Client: My target is a putative bacterial endonuclease, and my binder is an antibody Fv.

Target: MKKSNVYLLTNKYNTVIYVGVTTDLVRRIYEHKTGVFRGFSYRYNCTKLVYYEEYSNMDMAIEREKQIKAGNRRRKEYLIRSTNPEWVDLAKEWLFPYV

Starting design: VH: DVQLKQSGSSLVQPSQSLSVTCTVSGFSLSKYIVHWVRQSPGKGLEWLGVIYQLDRTSYNAAFISRLSITKDNSKSQVFFKMNSLQARDTAIYYCARLGVYEEDGKYRDYWGQGTSVTVSS VL: DIQVTQTPSSLSASLGGKVTITCKTSQDVDYDMAWYQHKPGKGPRLLIHYADELAPGIPSRFSGSGSGRDYSFSISNLEPEDIATYYCLQQRTPYTFGGGTKLEIK

Structure prediction before any mutation:
Amino acid sequence: MKKSNVYLLTNKYNTVIYVGVTTDLVRRIYEHKTGVFRGFSYRYNCTKLVYYEEYSNMDMAIEREKQIKAGNRRRKEYLIRSTNPEWVDLAKEWLFPYV
Amino acid sequence: DVQLKQSGSSLVQPSQSLSVTCTVSGFSLSKYIVHWVRQSPGKGLEWLGVIYQLDRTSYNAAFISRLSITKDNSKSQVFFKMNSLQARDTAIYYCARLGVYEEDGKYRDYWGQGTSVTVSS
Amino acid sequence: DIQVTQTPSSLSASLGGKVTITCKTSQDVDYDMAWYQHKPGKGPRLLIHYADELAPGIPSRFSGSGSGRDYSFSISNLEPEDIATYYCLQQRTPYTFGGGTKLEIK
């Protein structure tokens, strides 16, 4: 079965955090970086992947996404610091074969 | 299953170097970070350092001049090196993946078995 | 580096009683505080993270609280298995353990 992901994006200045969920993280991050989505993340230039969690089914990922969205910024920052204390783009070295 | 397996115990002479290899399984070093902690009779638990994504590191200021943490993602190995050991560095050294949310939604630590290091006088 | 002052350094308490341990940090760590149990011959065991969240499998008689620079950890209904050394860990990189609190029963 495909793995599902909950992920956090931010802008260059780490001032806006977007929470998303997907069944194809690599493709979804490519779409965010190339401006395919014209919603909130596009409006605030949220293209830097700073955190993600992996789930064996989409229902668990959706519930986790809702939980994270409902939390305050402090809680989201705690998650990011747990694995990415310097807030680097975790997708910086990813290969995007969707050319 | 997540596991961290450390190289065995060592006897080190004063001023020499300690090297410990932490071999991980069940997770990727490209996503998760590994911390180093020691337990000594004199100071209890001490956090030593961490290696992040993109091979970036952060060290406890008291150790930064003699500590080097590196990794090889393809071999699933983290390498800990500490120079200029003295008797006070006698301790059990641990590698650990500290607290992250896992696929079952639960927040867990995973610790290596520890490497006992004795610095002879 | 953020300094952490953990008090007391040792405690003696009766079975069924309650103890409280405190950690003060030199800077605001904004809930990034964890609590660990350490017993001889075993690796450290996570009890609490994010100041007040119990780790999986940890009994509710363990609790944490605090904010800013001031954090507390309590054990109620003390049992013999609680004999250990307890540490706080501030989790703003670089991390810092507190100095530890050795708990004895009696």

How does it sit?

Consultant: All the structures and binding effects here are computed predictions, not laboratory measurements. Numbering is sequential along each chain.

VL faces a helical stretch of the target. VL Asp30, Glu53 and Asp32 form salt bridges with target Arg74, Arg75 and Arg81 respectively, while VL Tyr50 lies against target Arg74, Arg75 and Tyr78. CDR-H3 reaches the same stretch and a nearby strand, and CDR-H2 covers the target loop around Pro85, Glu86 and Val88. This design is our reference until a candidate outranks it.

Client: What happens with VH I33T in CDR-H1 plus VL Y50E in CDR-L2?

Consultant: Predicted binding is far weaker. In the reference, VH Ile33 rests on target Thr83 and VL Tyr50 covers the helix. Both substitutions remove nonpolar surface, but the candidate has no reliable pose, and neither can be blamed alone.

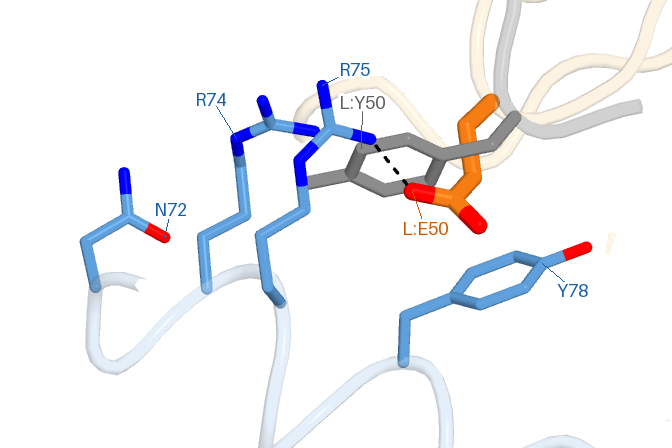
VL Y50E near target Arg74, Arg75 and Tyr78, with the old side chain gray, the new one orange and target residues blue. In every panel, a dashed line is a polar contact in that particular model; the text goes by what most predictions agree on, which may be fewer bonds.

Client: And VH R56W, in CDR-H2?

Consultant: It ranks much lower. VH Arg56 lies against target Glu86 and forms a salt bridge with it. Tryptophan cannot pair with that charge, which may be why no convincing pose emerges.

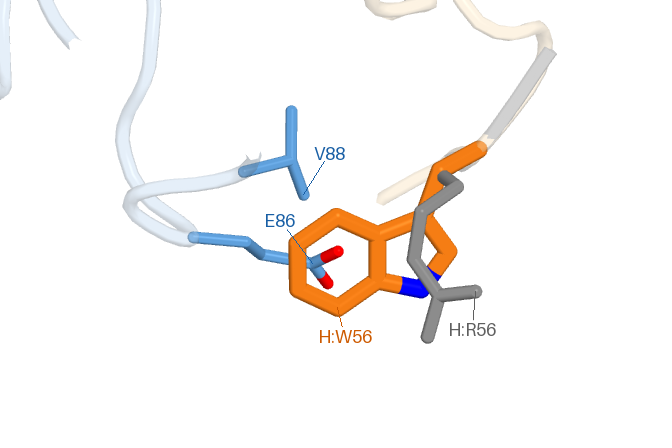
VH R56W, overlaid on the reference pose, beside target Glu86 and Val88.

Client: What about VH Q53L in CDR-H2 with VH E103Q in CDR-H3?

Consultant: The modelled interaction gets stronger, making this the reference. VH Gln53 hydrogen-bonds to the backbone of target Thr83 and touches target Leu90; leucine instead rests on target Asn84. VH Glu103 has a salt bridge to target Lys3 and contacts target Tyr55; glutamine holds that lysine through a hydrogen bond. The original polar pairings seem dispensable, though either substitution could supply the gain.

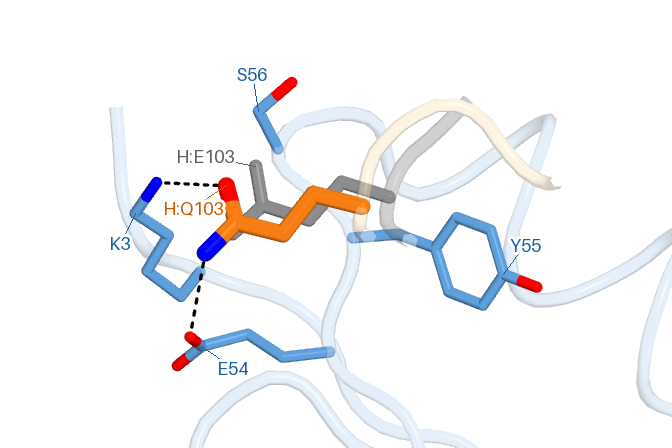
VH E103Q with target Lys3, Glu54, Tyr55 and Ser56.

Client: How does VL Y50L fare?

Consultant: It is far inferior by the score. In this reference, VL Tyr50 lies against target Arg75 and Tyr78; with leucine, the binder's placement is uncertain. Hydrophobicity alone apparently cannot replace a flat ring with a polar tip.

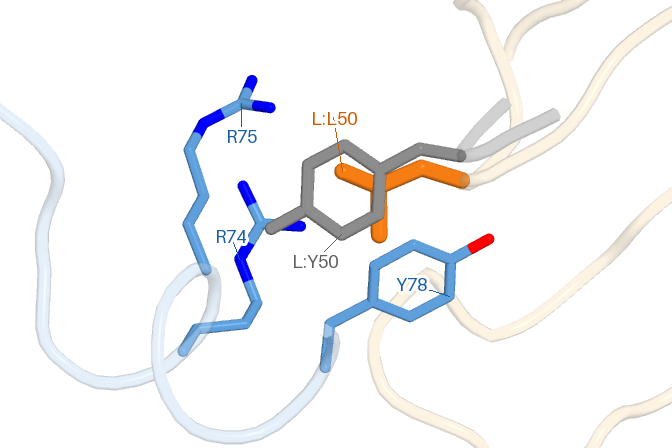
VL Y50L beside target Arg74, Arg75 and Tyr78.

Client: What does VH Y101E do in CDR-H3?

Consultant: It makes predicted binding much weaker. VH Tyr101 contacts target Glu53, Arg64 and Leu79 and hydrogen-bonds to target Arg75. Glutamate forms salt bridges with both arginines and still touches the leucine, while VH Gln103 gains a hydrogen bond to the backbone of target Glu54. Filling this site with a ring seems to matter more than matching its positive charges.

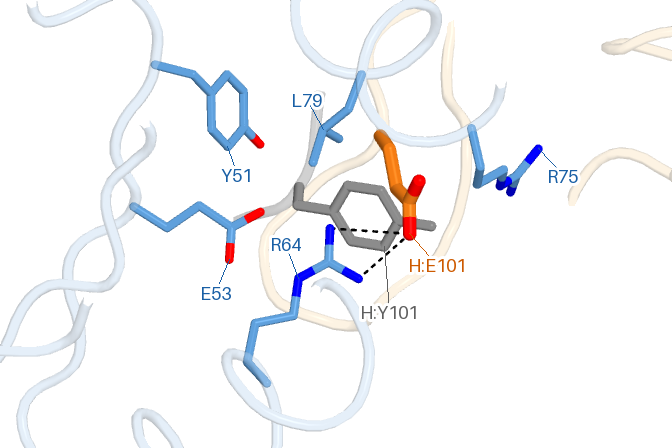
VH Y101E among target Glu53, Arg64, Arg75 and Leu79.

Client: Suppose VH I33T comes with VL R92D, in CDR-L3?

Consultant: That candidate ranks far lower. VH Ile33 contacts target Thr83 and Pro85, and VL Arg92 sits near the similarly charged target Arg81. Aspartate could in principle relieve that repulsion, but there is no dependable pose to show it. Lost isoleucine packing is one possible cause.

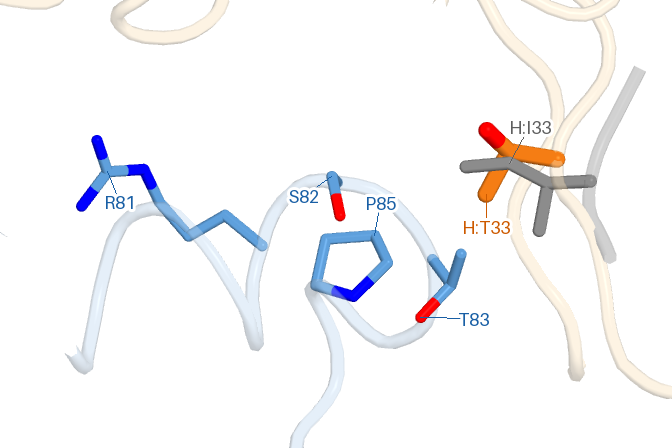
VH I33T near target Ser82, Thr83 and Pro85.

Client: And VH Y52D in CDR-H2, together with VH Y101D?

Consultant: The modelled interaction gets much weaker. VH Tyr52 lies on target Pro85 and Glu86, so two interface rings become short acids, and the pose becomes uncertain. Lost packing and repulsion from target Glu86 are both plausible.

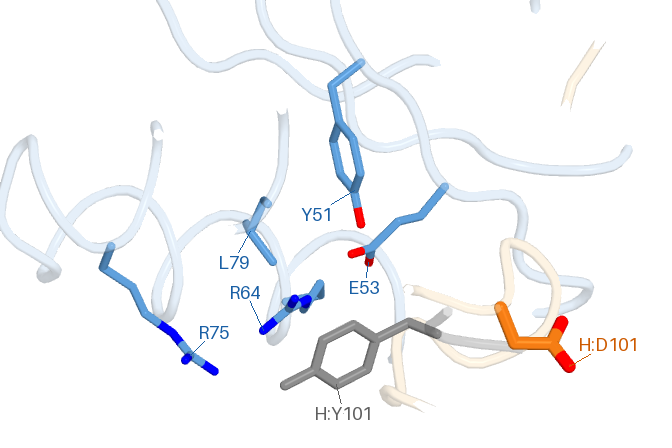
VH Y101D, overlaid on the reference pose, with target Glu53, Arg64, Arg75 and Leu79.

Client: What about VH Y32G in CDR-H1 with VL Y50E?

Consultant: By the score, it is greatly inferior. The pair removes VH Tyr32 from target Thr83 and VL Tyr50 from target Arg75 and Tyr78, leaving no trustworthy placement. Glycine may also loosen CDR-H1.

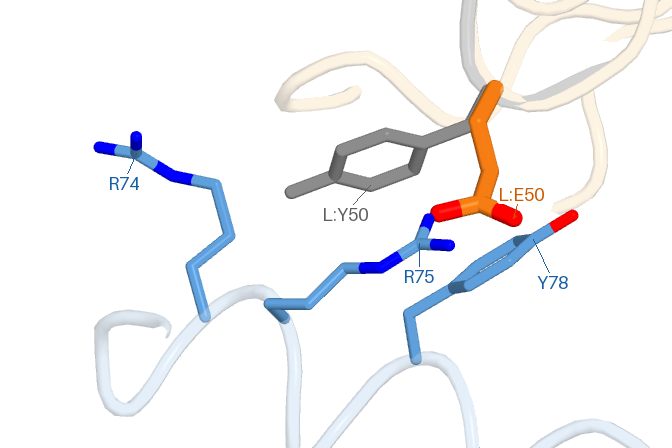
VL Y50E, overlaid on the reference pose, near target Arg74, Arg75 and Tyr78.

Client: How about VH Y107N in CDR-H3 with VL Y50G?

Consultant: Predicted binding is much weaker. VH Tyr107 hydrogen-bonds to target Tyr78, which the shorter asparagine hardly reaches. VL Gly50 likewise makes almost no contact with target Arg75 or Tyr78. Together, they probably leave that target tyrosine poorly covered.

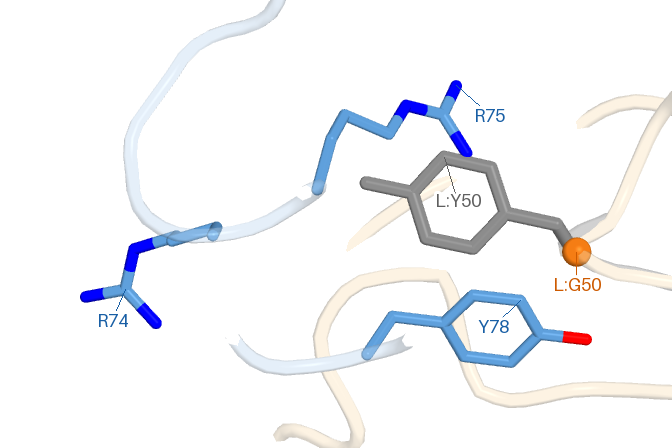
VL Y50G facing target Arg74, Arg75 and Tyr78.

Client: And VH R56Y with VH Y107S?

Consultant: This ranks far below the reference. It removes the charge paired with target Glu86 and shortens the side chain that reaches target Tyr78. Either could matter, but the pose is too uncertain to describe new contacts.

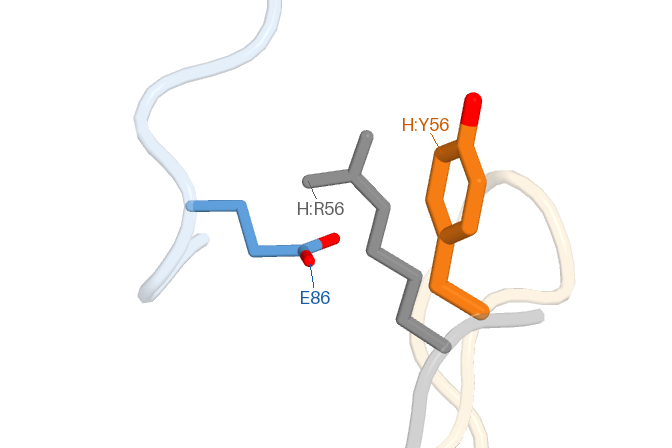
VH R56Y beside target Glu86.

Client: What does VH K31R do in CDR-H1?

Consultant: Predicted binding is stronger, and the substitution joins the reference. Lysine simply rests against target Tyr52, in a strand. Arginine keeps that contact and adds hydrogen bonding to the residue, including its backbone. The guanidinium group's broader spread of donors probably explains the gain.

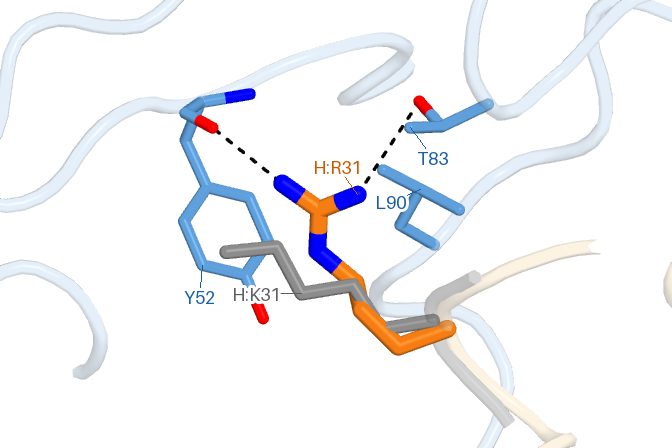
VH K31R with target Tyr52, Thr83 and Leu90.

Client: What about VH E102H in CDR-H3 with VL Y50E?

Consultant: The modelled interaction gets far weaker. VH position 102 only grazes target Glu54 with either residue. VL Glu50 forms a salt bridge with target Arg75 and still touches target Tyr78, and VH Asp104 gains contact with target Ser56. However, VL His49 loses its hydrogen bond to target Tyr78. The new charge pair seems a poor trade for the ring, although the histidine may contribute.

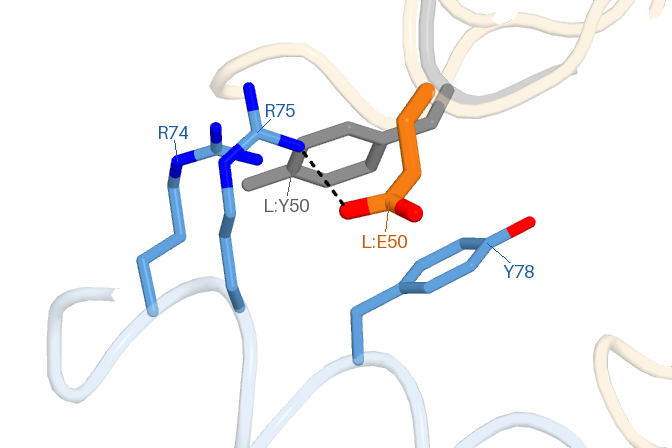
VL Y50E alongside target Arg74, Arg75 and Tyr78.

Client: How does VH Y107W fare with VL T93L, in CDR-L3?

Consultant: It is superior by the score and becomes the reference. VH Trp107 trades the hydrogen bond to target Tyr78 for packing across target Tyr78, Leu79 and Ser82. VL Leu93 reaches target Pro85, whereas threonine has no consistent contact. VH Gln103 also gains contacts with target Glu54 and Tyr55, as does VL Tyr50 with target Arg74. More buried nonpolar surface is a likely reason, from either substitution or both.

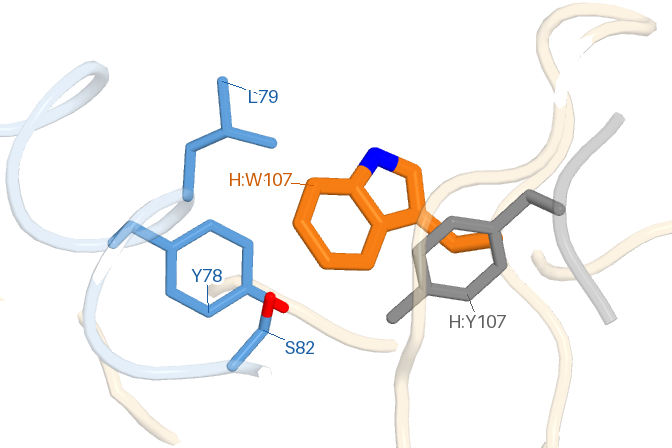
VH Y107W with target Tyr78, Leu79 and Ser82.

Client: And VH L53F with VL Y31W, in CDR-L1?

Consultant: That pair ranks much lower. VH Leu53 touches target Asn84 and Val88, while phenylalanine keeps only the valine. Either ring at VL position 31 contacts target Arg74. VH Tyr52 gains a hydrogen bond to target Glu86, but VH Leu54, VH Val100 and VL Tyr50 lose target Val88, Thr83 and Arg74 respectively. The added bulk may displace neighbors.

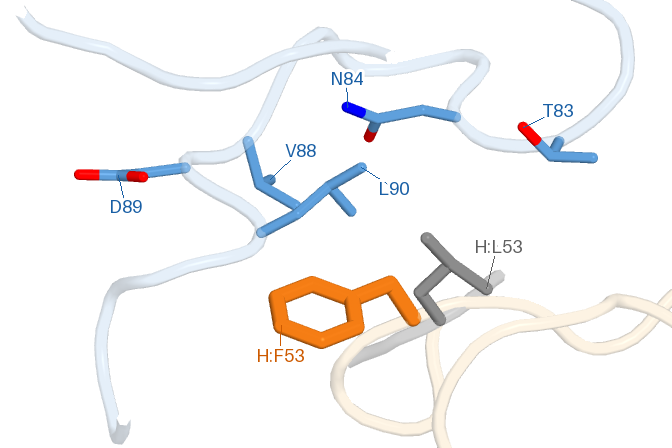
VH L53F near target Asn84, Val88 and Leu90.

Client: What about VL Y31H with VL E53D, in CDR-L2?

Consultant: Predicted binding is far weaker. Unlike the tyrosine, VL His31 scarcely meets target Arg74. VL Asp53 keeps the salt bridge to target Arg75, and VL Asp32 gains contact with target Tyr78, but VH Tyr101 loses target Glu53 and VH Trp107 loses target Leu79. Shorter side chains may shift how the Fv sits.

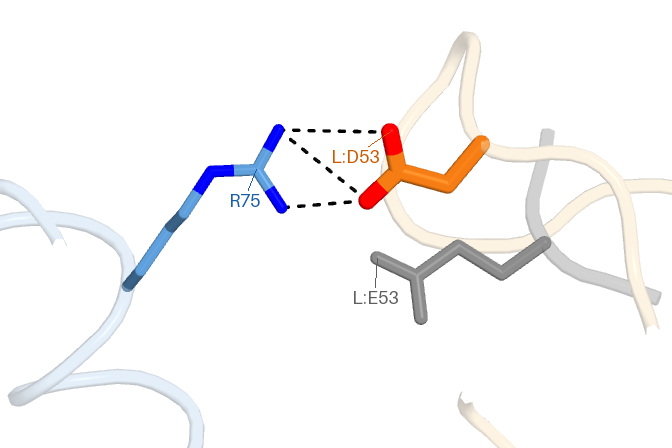
VL E53D beside target Arg75.

Client: And VL Y50F with VL E53P?

Consultant: The candidate is far inferior by the score. VL Phe50 keeps contact with target Arg74 but loses target Arg75 and Tyr78, and proline gives up the salt bridge to target Arg75. VH Val100 and Tyr101 also lose target Thr83 and Glu53 respectively. Proline may reshape the loop, so the missing hydroxyl cannot be singled out.

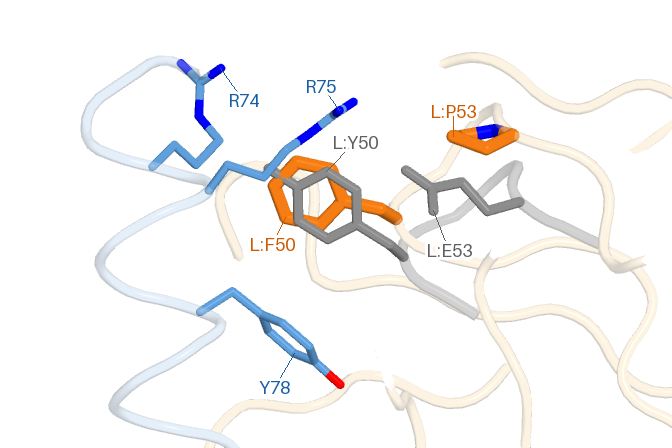
VL Y50F and VL E53P with target Arg74, Arg75 and Tyr78.

Client: What happens with VH R31G plus VL R92E?

Consultant: The modelled interaction gets much weaker. Glycine removes the side chain that rests on target Tyr52 and hydrogen-bonds to its backbone. Glutamate might complement target Arg81, but no credible pose supports that, and the two effects cannot be separated.

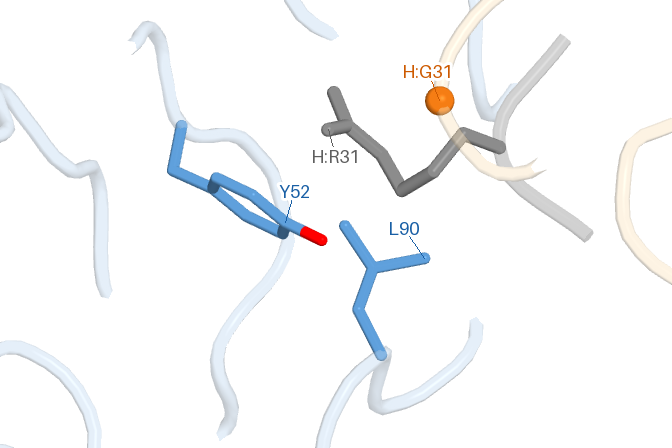
VH R31G near target Tyr52 and Leu90.

Client: Which design ranks highest overall?

Consultant: The one carrying VH K31R, Q53L, E103Q and Y107W with VL T93L. Its predicted binding is far stronger than the starting design's, and its interface is modelled with confidence.

Final design: VH: DVQLKQSGSSLVQPSQSLSVTCTVSGFSLSRYIVHWVRQSPGKGLEWLGVIYLLDRTSYNAAFISRLSITKDNSKSQVFFKMNSLQARDTAIYYCARLGVYEQDGKWRDYWGQGTSVTVSS VL: DIQVTQTPSSLSASLGGKVTITCKTSQDVDYDMAWYQHKPGKGPRLLIHYADELAPGIPSRFSGSGSGRDYSFSISNLEPEDIATYYCLQQRLPYTFGGGTKLEIK

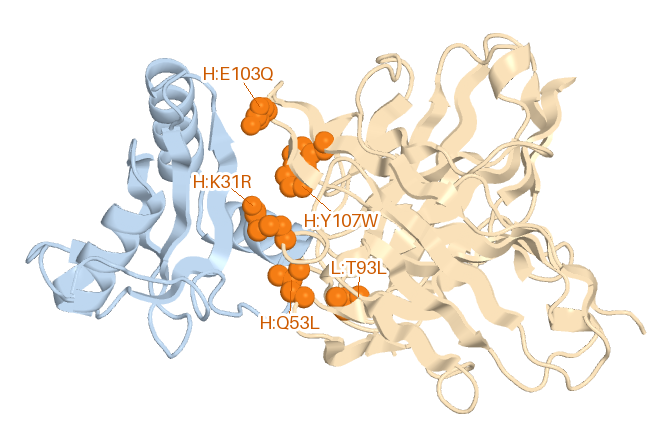
The whole final complex, with the target pale blue, the binder pale orange and side chains that differ from the start as orange spheres.

Client: So what does this target want from a binder?

Consultant: The predictions favor aromatic cover over its helical surface: VL Tyr50 on target Arg74, Arg75 and Tyr78, VL Tyr31 on target Arg74, VH Tyr101 on target Arg64, and VH Trp107 on target Tyr78 and Leu79. Around these rings, the acidic VL Asp30, Asp32 and Glu53 pair with target arginines.

Along the target loop, they favor nonpolar packing, with VH Ile33, VH Tyr52 and VL Leu93 on target Pro85 and VH Leu53 and Leu54 on target Val88, plus the positive VH Arg56 opposite target Glu86. At the strand, they favor side chains that hydrogen-bond to the backbone, namely VH Arg31 and Gln103.

The clearest things to avoid, each shown by a single substitution, are leucine at VL 50, tryptophan at VH 56 and glutamate at VH 101, despite its new salt bridges. Shrinking other interface residues, enlarging VH 53 and VL 31, and placing an acid at VL 92 also rank far lower, but that evidence comes only from paired substitutions.